# Design review: a minibinder against peptidase A31

The starting design was a helical minibinder of 69 residues, modelled against the hydrogen uptake protein peptidase A31. All structures and changes in binding described here were predicted, not measured.

Target sequence: MKITVLGIGNILLKDEGVGVRVVEHLKKYNLPKEVELIDGGTATASLFPIFTETDHLIVIDAVKGKMSPGTIYQLGLNDLMPTKKASISLHDLGLLEALDMAKKIGKSPRSVVIFGIEPKEIDWGMELTPEINQKLPEIIRLVTEKIEEFLNS

Starting design: DEARALLERGVRLVKESGDPELADEFQRAYGELYQEKRANGATFTPDEVERLAAHVDDLERRVERLLRQ

The binder lay mainly against target loops. From helix 1, Leu7, Glu8, Val11, Val14 and Lys15 covered a hydrophobic patch formed by target Leu12, Trp124 and Met126. From helix 2, Tyr34 and Gln35 met target Ile11, while Arg38 reached target Glu24. Each candidate was made from, and compared with, the template, meaning the best design at that point.

## Y34M

Binder Tyr34 rested against target Ile11 and Met126. For the Y34M variant, predicted affinity stayed about level with the template. The methionine only grazed the target from Asp39 to Ala43, while binder Gln27 settled against target Trp124, which may have offset the lost packing.

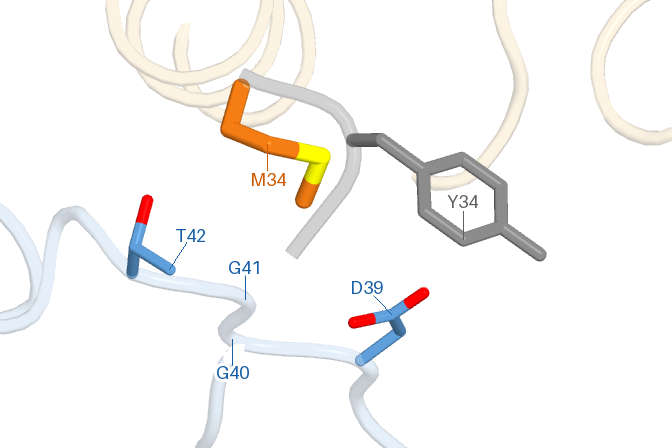
Y34M near target Asp39, Gly40, Gly41 and Thr42, with the old binder overlaid on the new pose, the old side chain gray, the new one orange and target residues blue. Throughout, dashed lines are the polar contacts of just the one model drawn; only those that persist from model to model count as bonds in the text.

## K15M

Binder Lys15 lay against target Trp124 and formed a salt bridge with Asp123, close to the like charge of target Lys14. The K15M mutant was predicted to be strongly affinity-reducing. It could not be placed reliably on the target. Methionine keeps a long nonpolar chain but has no charge, so losing the salt bridge was the likely cause.

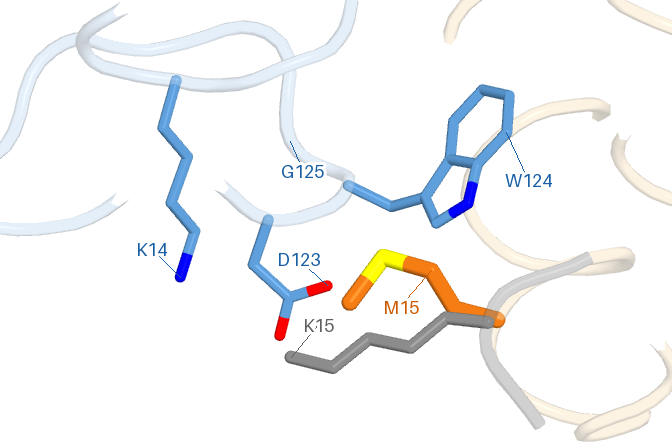
K15M with target Lys14, Asp123, Trp124 and Gly125.

## V14Y

Binder Val14 contacted target Trp124. With V14Y included, the binder was expected to fall far short of the template. No dependable pose emerged, possibly because a tyrosine ring was too bulky for the space beside the tryptophan.

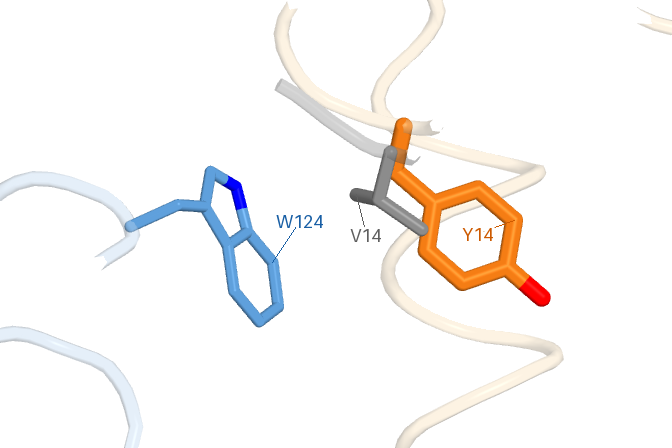
V14Y beside target Trp124, with the variant overlaid on the earlier design's pose.

## Y34R

This candidate replaced binder Tyr34, the neighbour of target Ile11 and Met126, with arginine. Swapped into the template, Y34R left modelled binding essentially unaltered. The arginine formed a salt bridge with target Asp39 and a hydrogen bond to its backbone, and binder Gln27 again leaned on target Trp124. These gains apparently did no more than replace the aromatic packing.

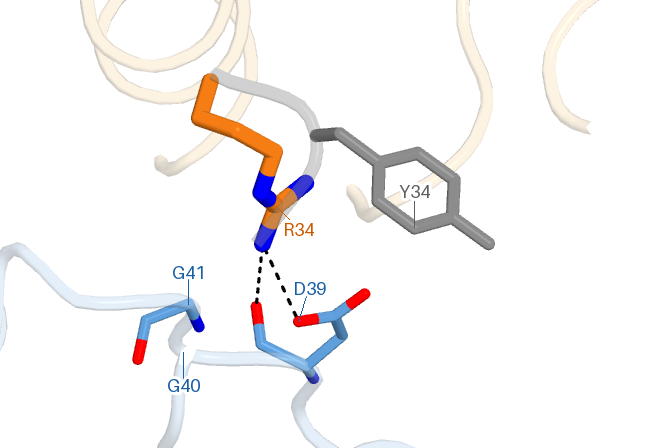
Y34R near target Asp39, Gly40 and Gly41, with the old binder overlaid on the new pose.

## R38N

Binder Arg38 paired with target Glu24 but also sat near the positive target Arg21. Computed affinity for the R38N variant held roughly steady. The asparagine hydrogen-bonded to the backbone of target Gly40, and binder Phe26 and Gln27 gained contact with target Trp124. A salt bridge beside a like charge may have been worth little overall.

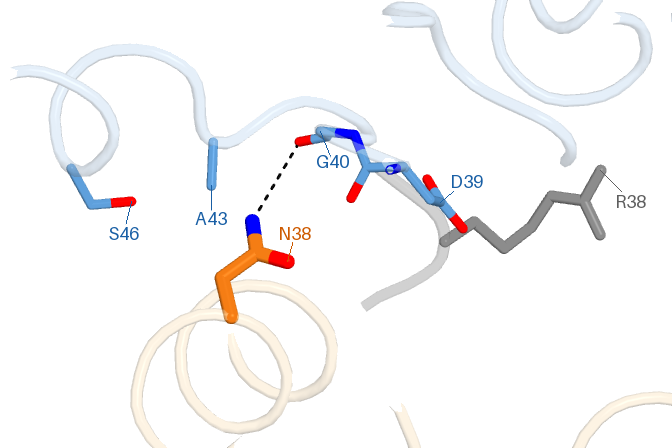
R38N near target Asp39, Gly40, Ala43 and Ser46, with the old binder overlaid on the new pose.

## A39K

Binder Ala39, in helix 2, touched target Asp39. The prediction classed A39K as affinity-neutral. The lysine found no lasting partner despite the nearby acid, perhaps because a flexible, exposed amine is well satisfied by water.

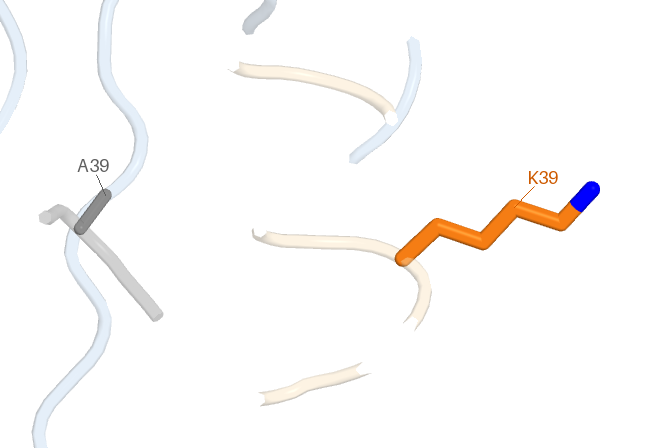
A39K, with the old binder overlaid on the new pose and no target residue close enough to draw.

## Q27T

Binder Gln27, in helix 2, lightly brushed target Asn10, Leu12 and Trp124. Carrying Q27T, the binder was predicted to underperform the template by a wide margin. Its placement became uncertain. Such light contacts hardly explained the loss, although a short, β-branched threonine may have sacrificed both reach and helix stability.

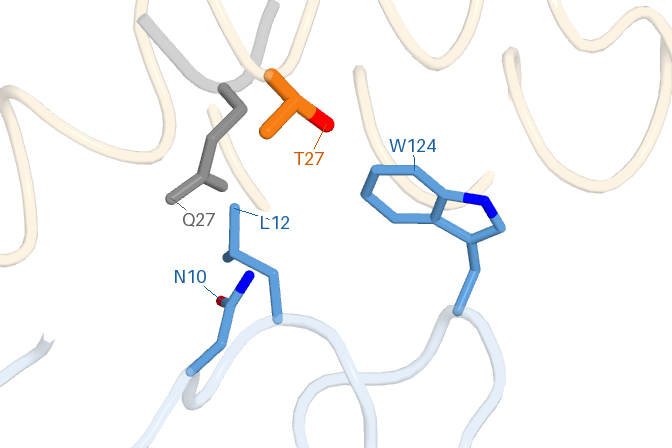
Q27T with target Asn10, Leu12 and Trp124.

## Q35R

Binder Gln35 hydrogen-bonded to the backbone of target Gly9 and Ile11 and also packed against Ile11. Introducing Q35R impaired predicted binding. The candidate had no well-defined pose, suggesting that the longer, charged arginine could not reproduce the amide's fit to the loop backbone.

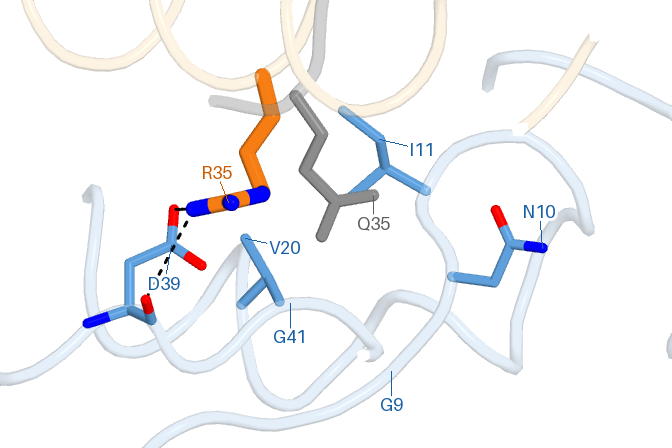
Q35R with target Gly9, Asn10, Ile11, Val20, Asp39 and Gly41.

## K37Y

Binder Lys37, in helix 2, had no persistent contact with the target. For the K37Y variant, modelled affinity remained near that of the template. The tyrosine just skimmed target Asp39, probably burying too little surface to matter.

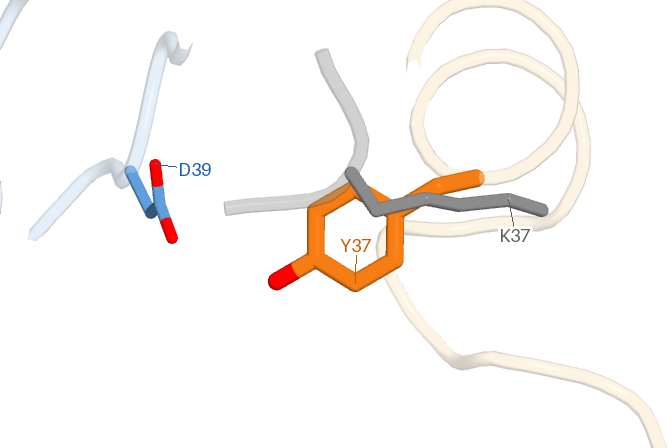
K37Y near target Asp39, with the old binder overlaid on the new pose.

## V11I

Binder Val11 sat among target Leu12, Trp124 and Met126. The V11I mutant was computed to be affinity-reducing. Isoleucine kept the tryptophan and methionine contacts but lost target Leu12. The site seemed to fit valine closely, leaving little room for an extra carbon.

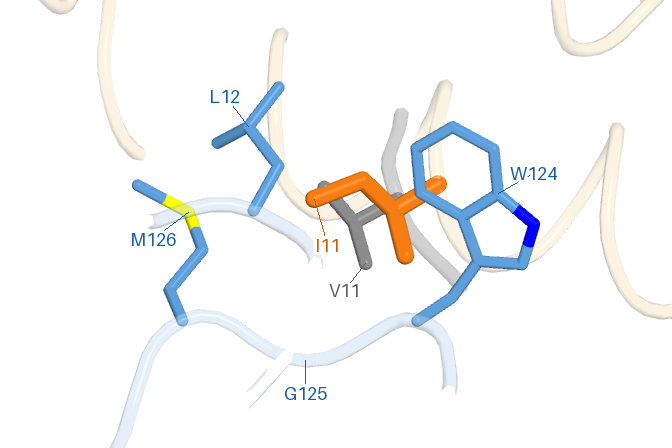
V11I with target Leu12, Trp124, Gly125 and Met126.

## L7V

Binder Leu7 lay against target Met126. With L7V in place, the binder was predicted to outbind the template by a large margin. Valine kept that contact and added target Leu12. The shorter side chain may have let helix 1 sit more snugly on the hydrophobic patch. This candidate replaced the starting design as the template.

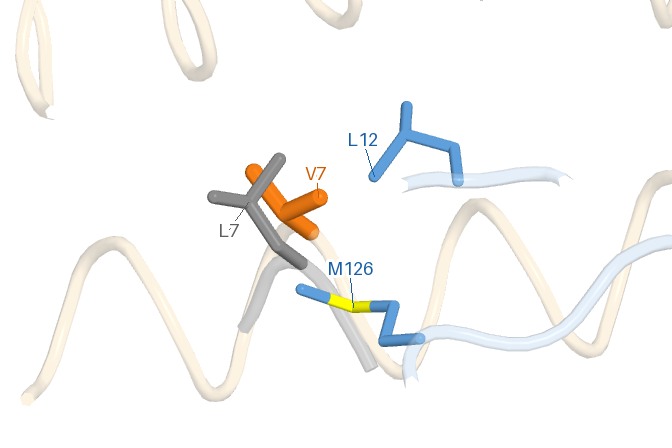
L7V with target Leu12 and Met126.

## E32R

Binder Glu32, in helix 2, had no regular partner on the target. Added to the L7V template, E32R made no appreciable difference to computed binding. Arginine found no partner either, which probably explained why the charge reversal was tolerated. It was not kept.

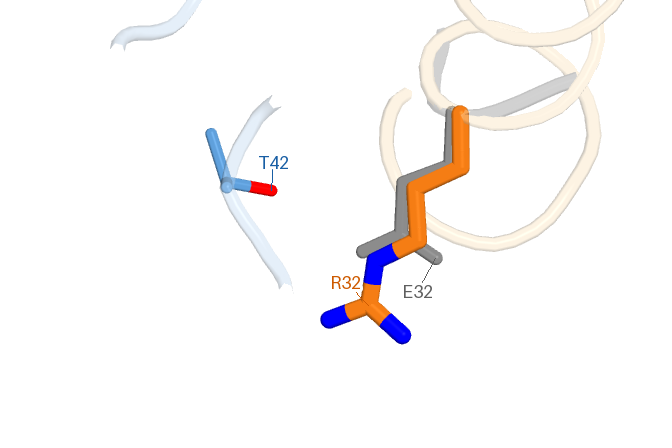
E32R near target Thr42.

## Y30H

Binder Tyr30, also in helix 2, made no sustained target contact. For the Y30H variant, predicted affinity rose above that of the template. Histidine did not engage the target either, and binder Arg38 lost a contact it had made with target Ile11, so the contacts did not explain the gain. L7V+Y30H became the template.

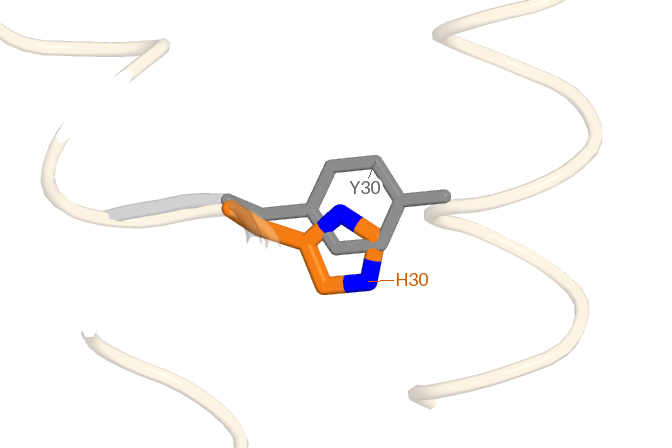
Y30H, with no target residue close enough to draw.

## Q27V

In this template, binder Gln27 still made only glancing contact with target Asn10, Leu12 and Trp124. The Q27V mutation was classed as reducing predicted affinity. Valine packed against target Trp124, but binder Val7 and Val11 both lost target Leu12. Binder Gln35 exchanged its hydrogen bond to target Gly9 for one to Asn10, binder Arg38 regained target Ile11, and binder Glu8 approached the like charge of target Glu127. Together with Q27T, this suggested that short, β-branched residues suited the position poorly.

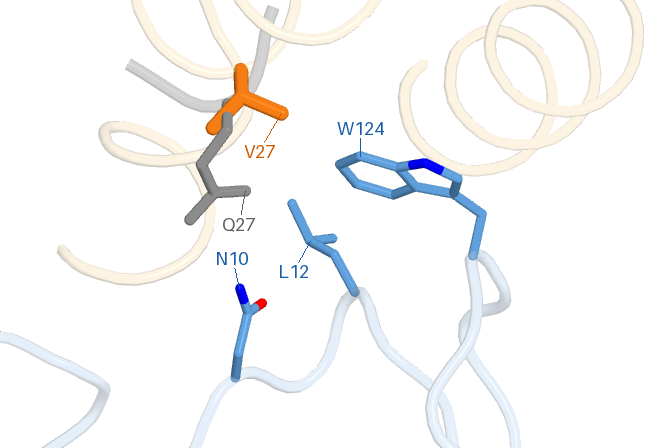
Q27V with target Asn10, Leu12 and Trp124.

## K37R

Binder Lys37 remained without a stable target contact. With K37R included, the binder was expected to track the template closely. Arginine likewise stayed unengaged, which, as with K37Y, pointed to a position peripheral to binding. The template kept its lysine.

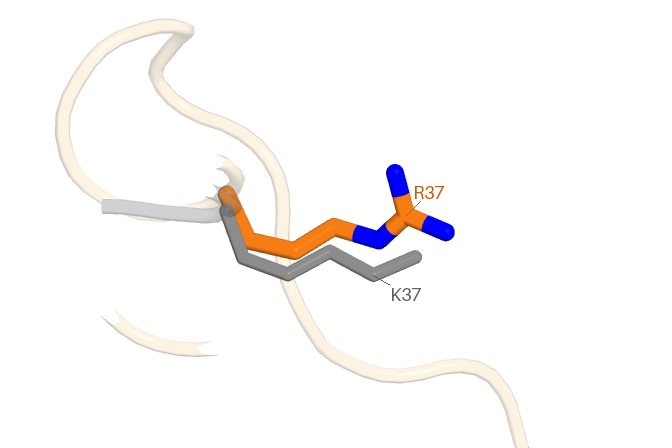
K37R, with no target residue close enough to draw.

## G31D

Binder Gly31, in helix 2, was just within reach of target Leu12. Placed in the template, G31D severely impaired modelled binding. The aspartate hydrogen-bonded to target Thr42, but the pose shifted. Binder Val7 lost target Leu12, binder Tyr34 lost target Met126, and binder Gln35 lost its bond to target Gly9. Binder His30 moved onto target Ile11 and Leu12, while binder Arg4 came near the positive target Arg21. The earlier pose probably had no room for a charged side chain beside the leucine.

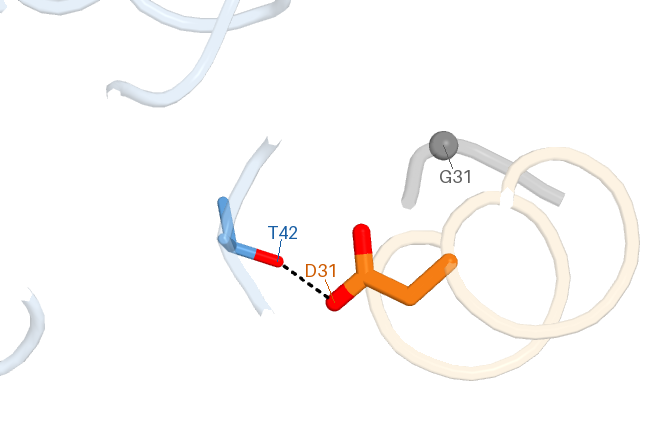
G31D near target Thr42, with the old binder overlaid on the new pose.

## L7V+Y30H

The best design carried L7V+Y30H. It was predicted to bind far better than the starting design, and its interface was modelled with confidence.

Final design: DEARALVERGVRLVKESGDPELADEFQRAHGELYQEKRANGATFTPDEVERLAAHVDDLERRVERLLRQ

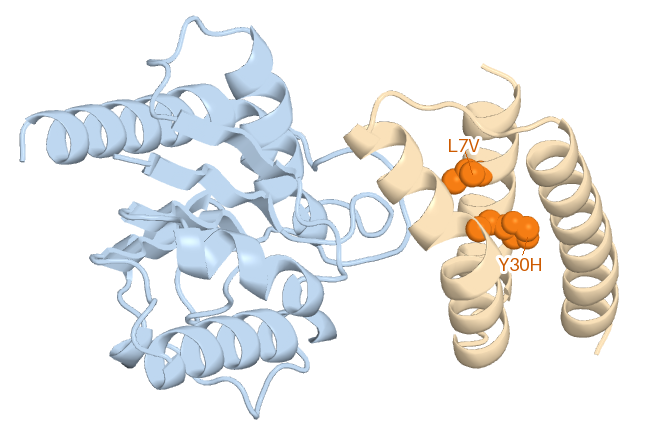
The final complex, with the target pale blue, the binder pale orange and the side chains changed by L7V+Y30H as orange spheres.

## What the target wants from a binder

The predictions favored compact hydrophobic side chains against target Leu12, Trp124 and Met126, specifically valine at binder positions 7, 11 and 14. At each, the larger residue examined fared worse. They also favored two polar anchors: binder Lys15 paired with target Asp123, and binder Gln35 bonded to the backbone of target Gly9 and Ile11. Histidine was preferred to tyrosine at binder position 30, for no evident interface reason.

Binder positions 32, 34, 37, 38 and 39 tolerated the mutations tried but gained nothing, even from new polar bonds. The predictions argued against adding bulk at the three valines, replacing either anchor, exchanging binder Gln27 for a short β-branched residue, or putting aspartate in place of binder Gly31.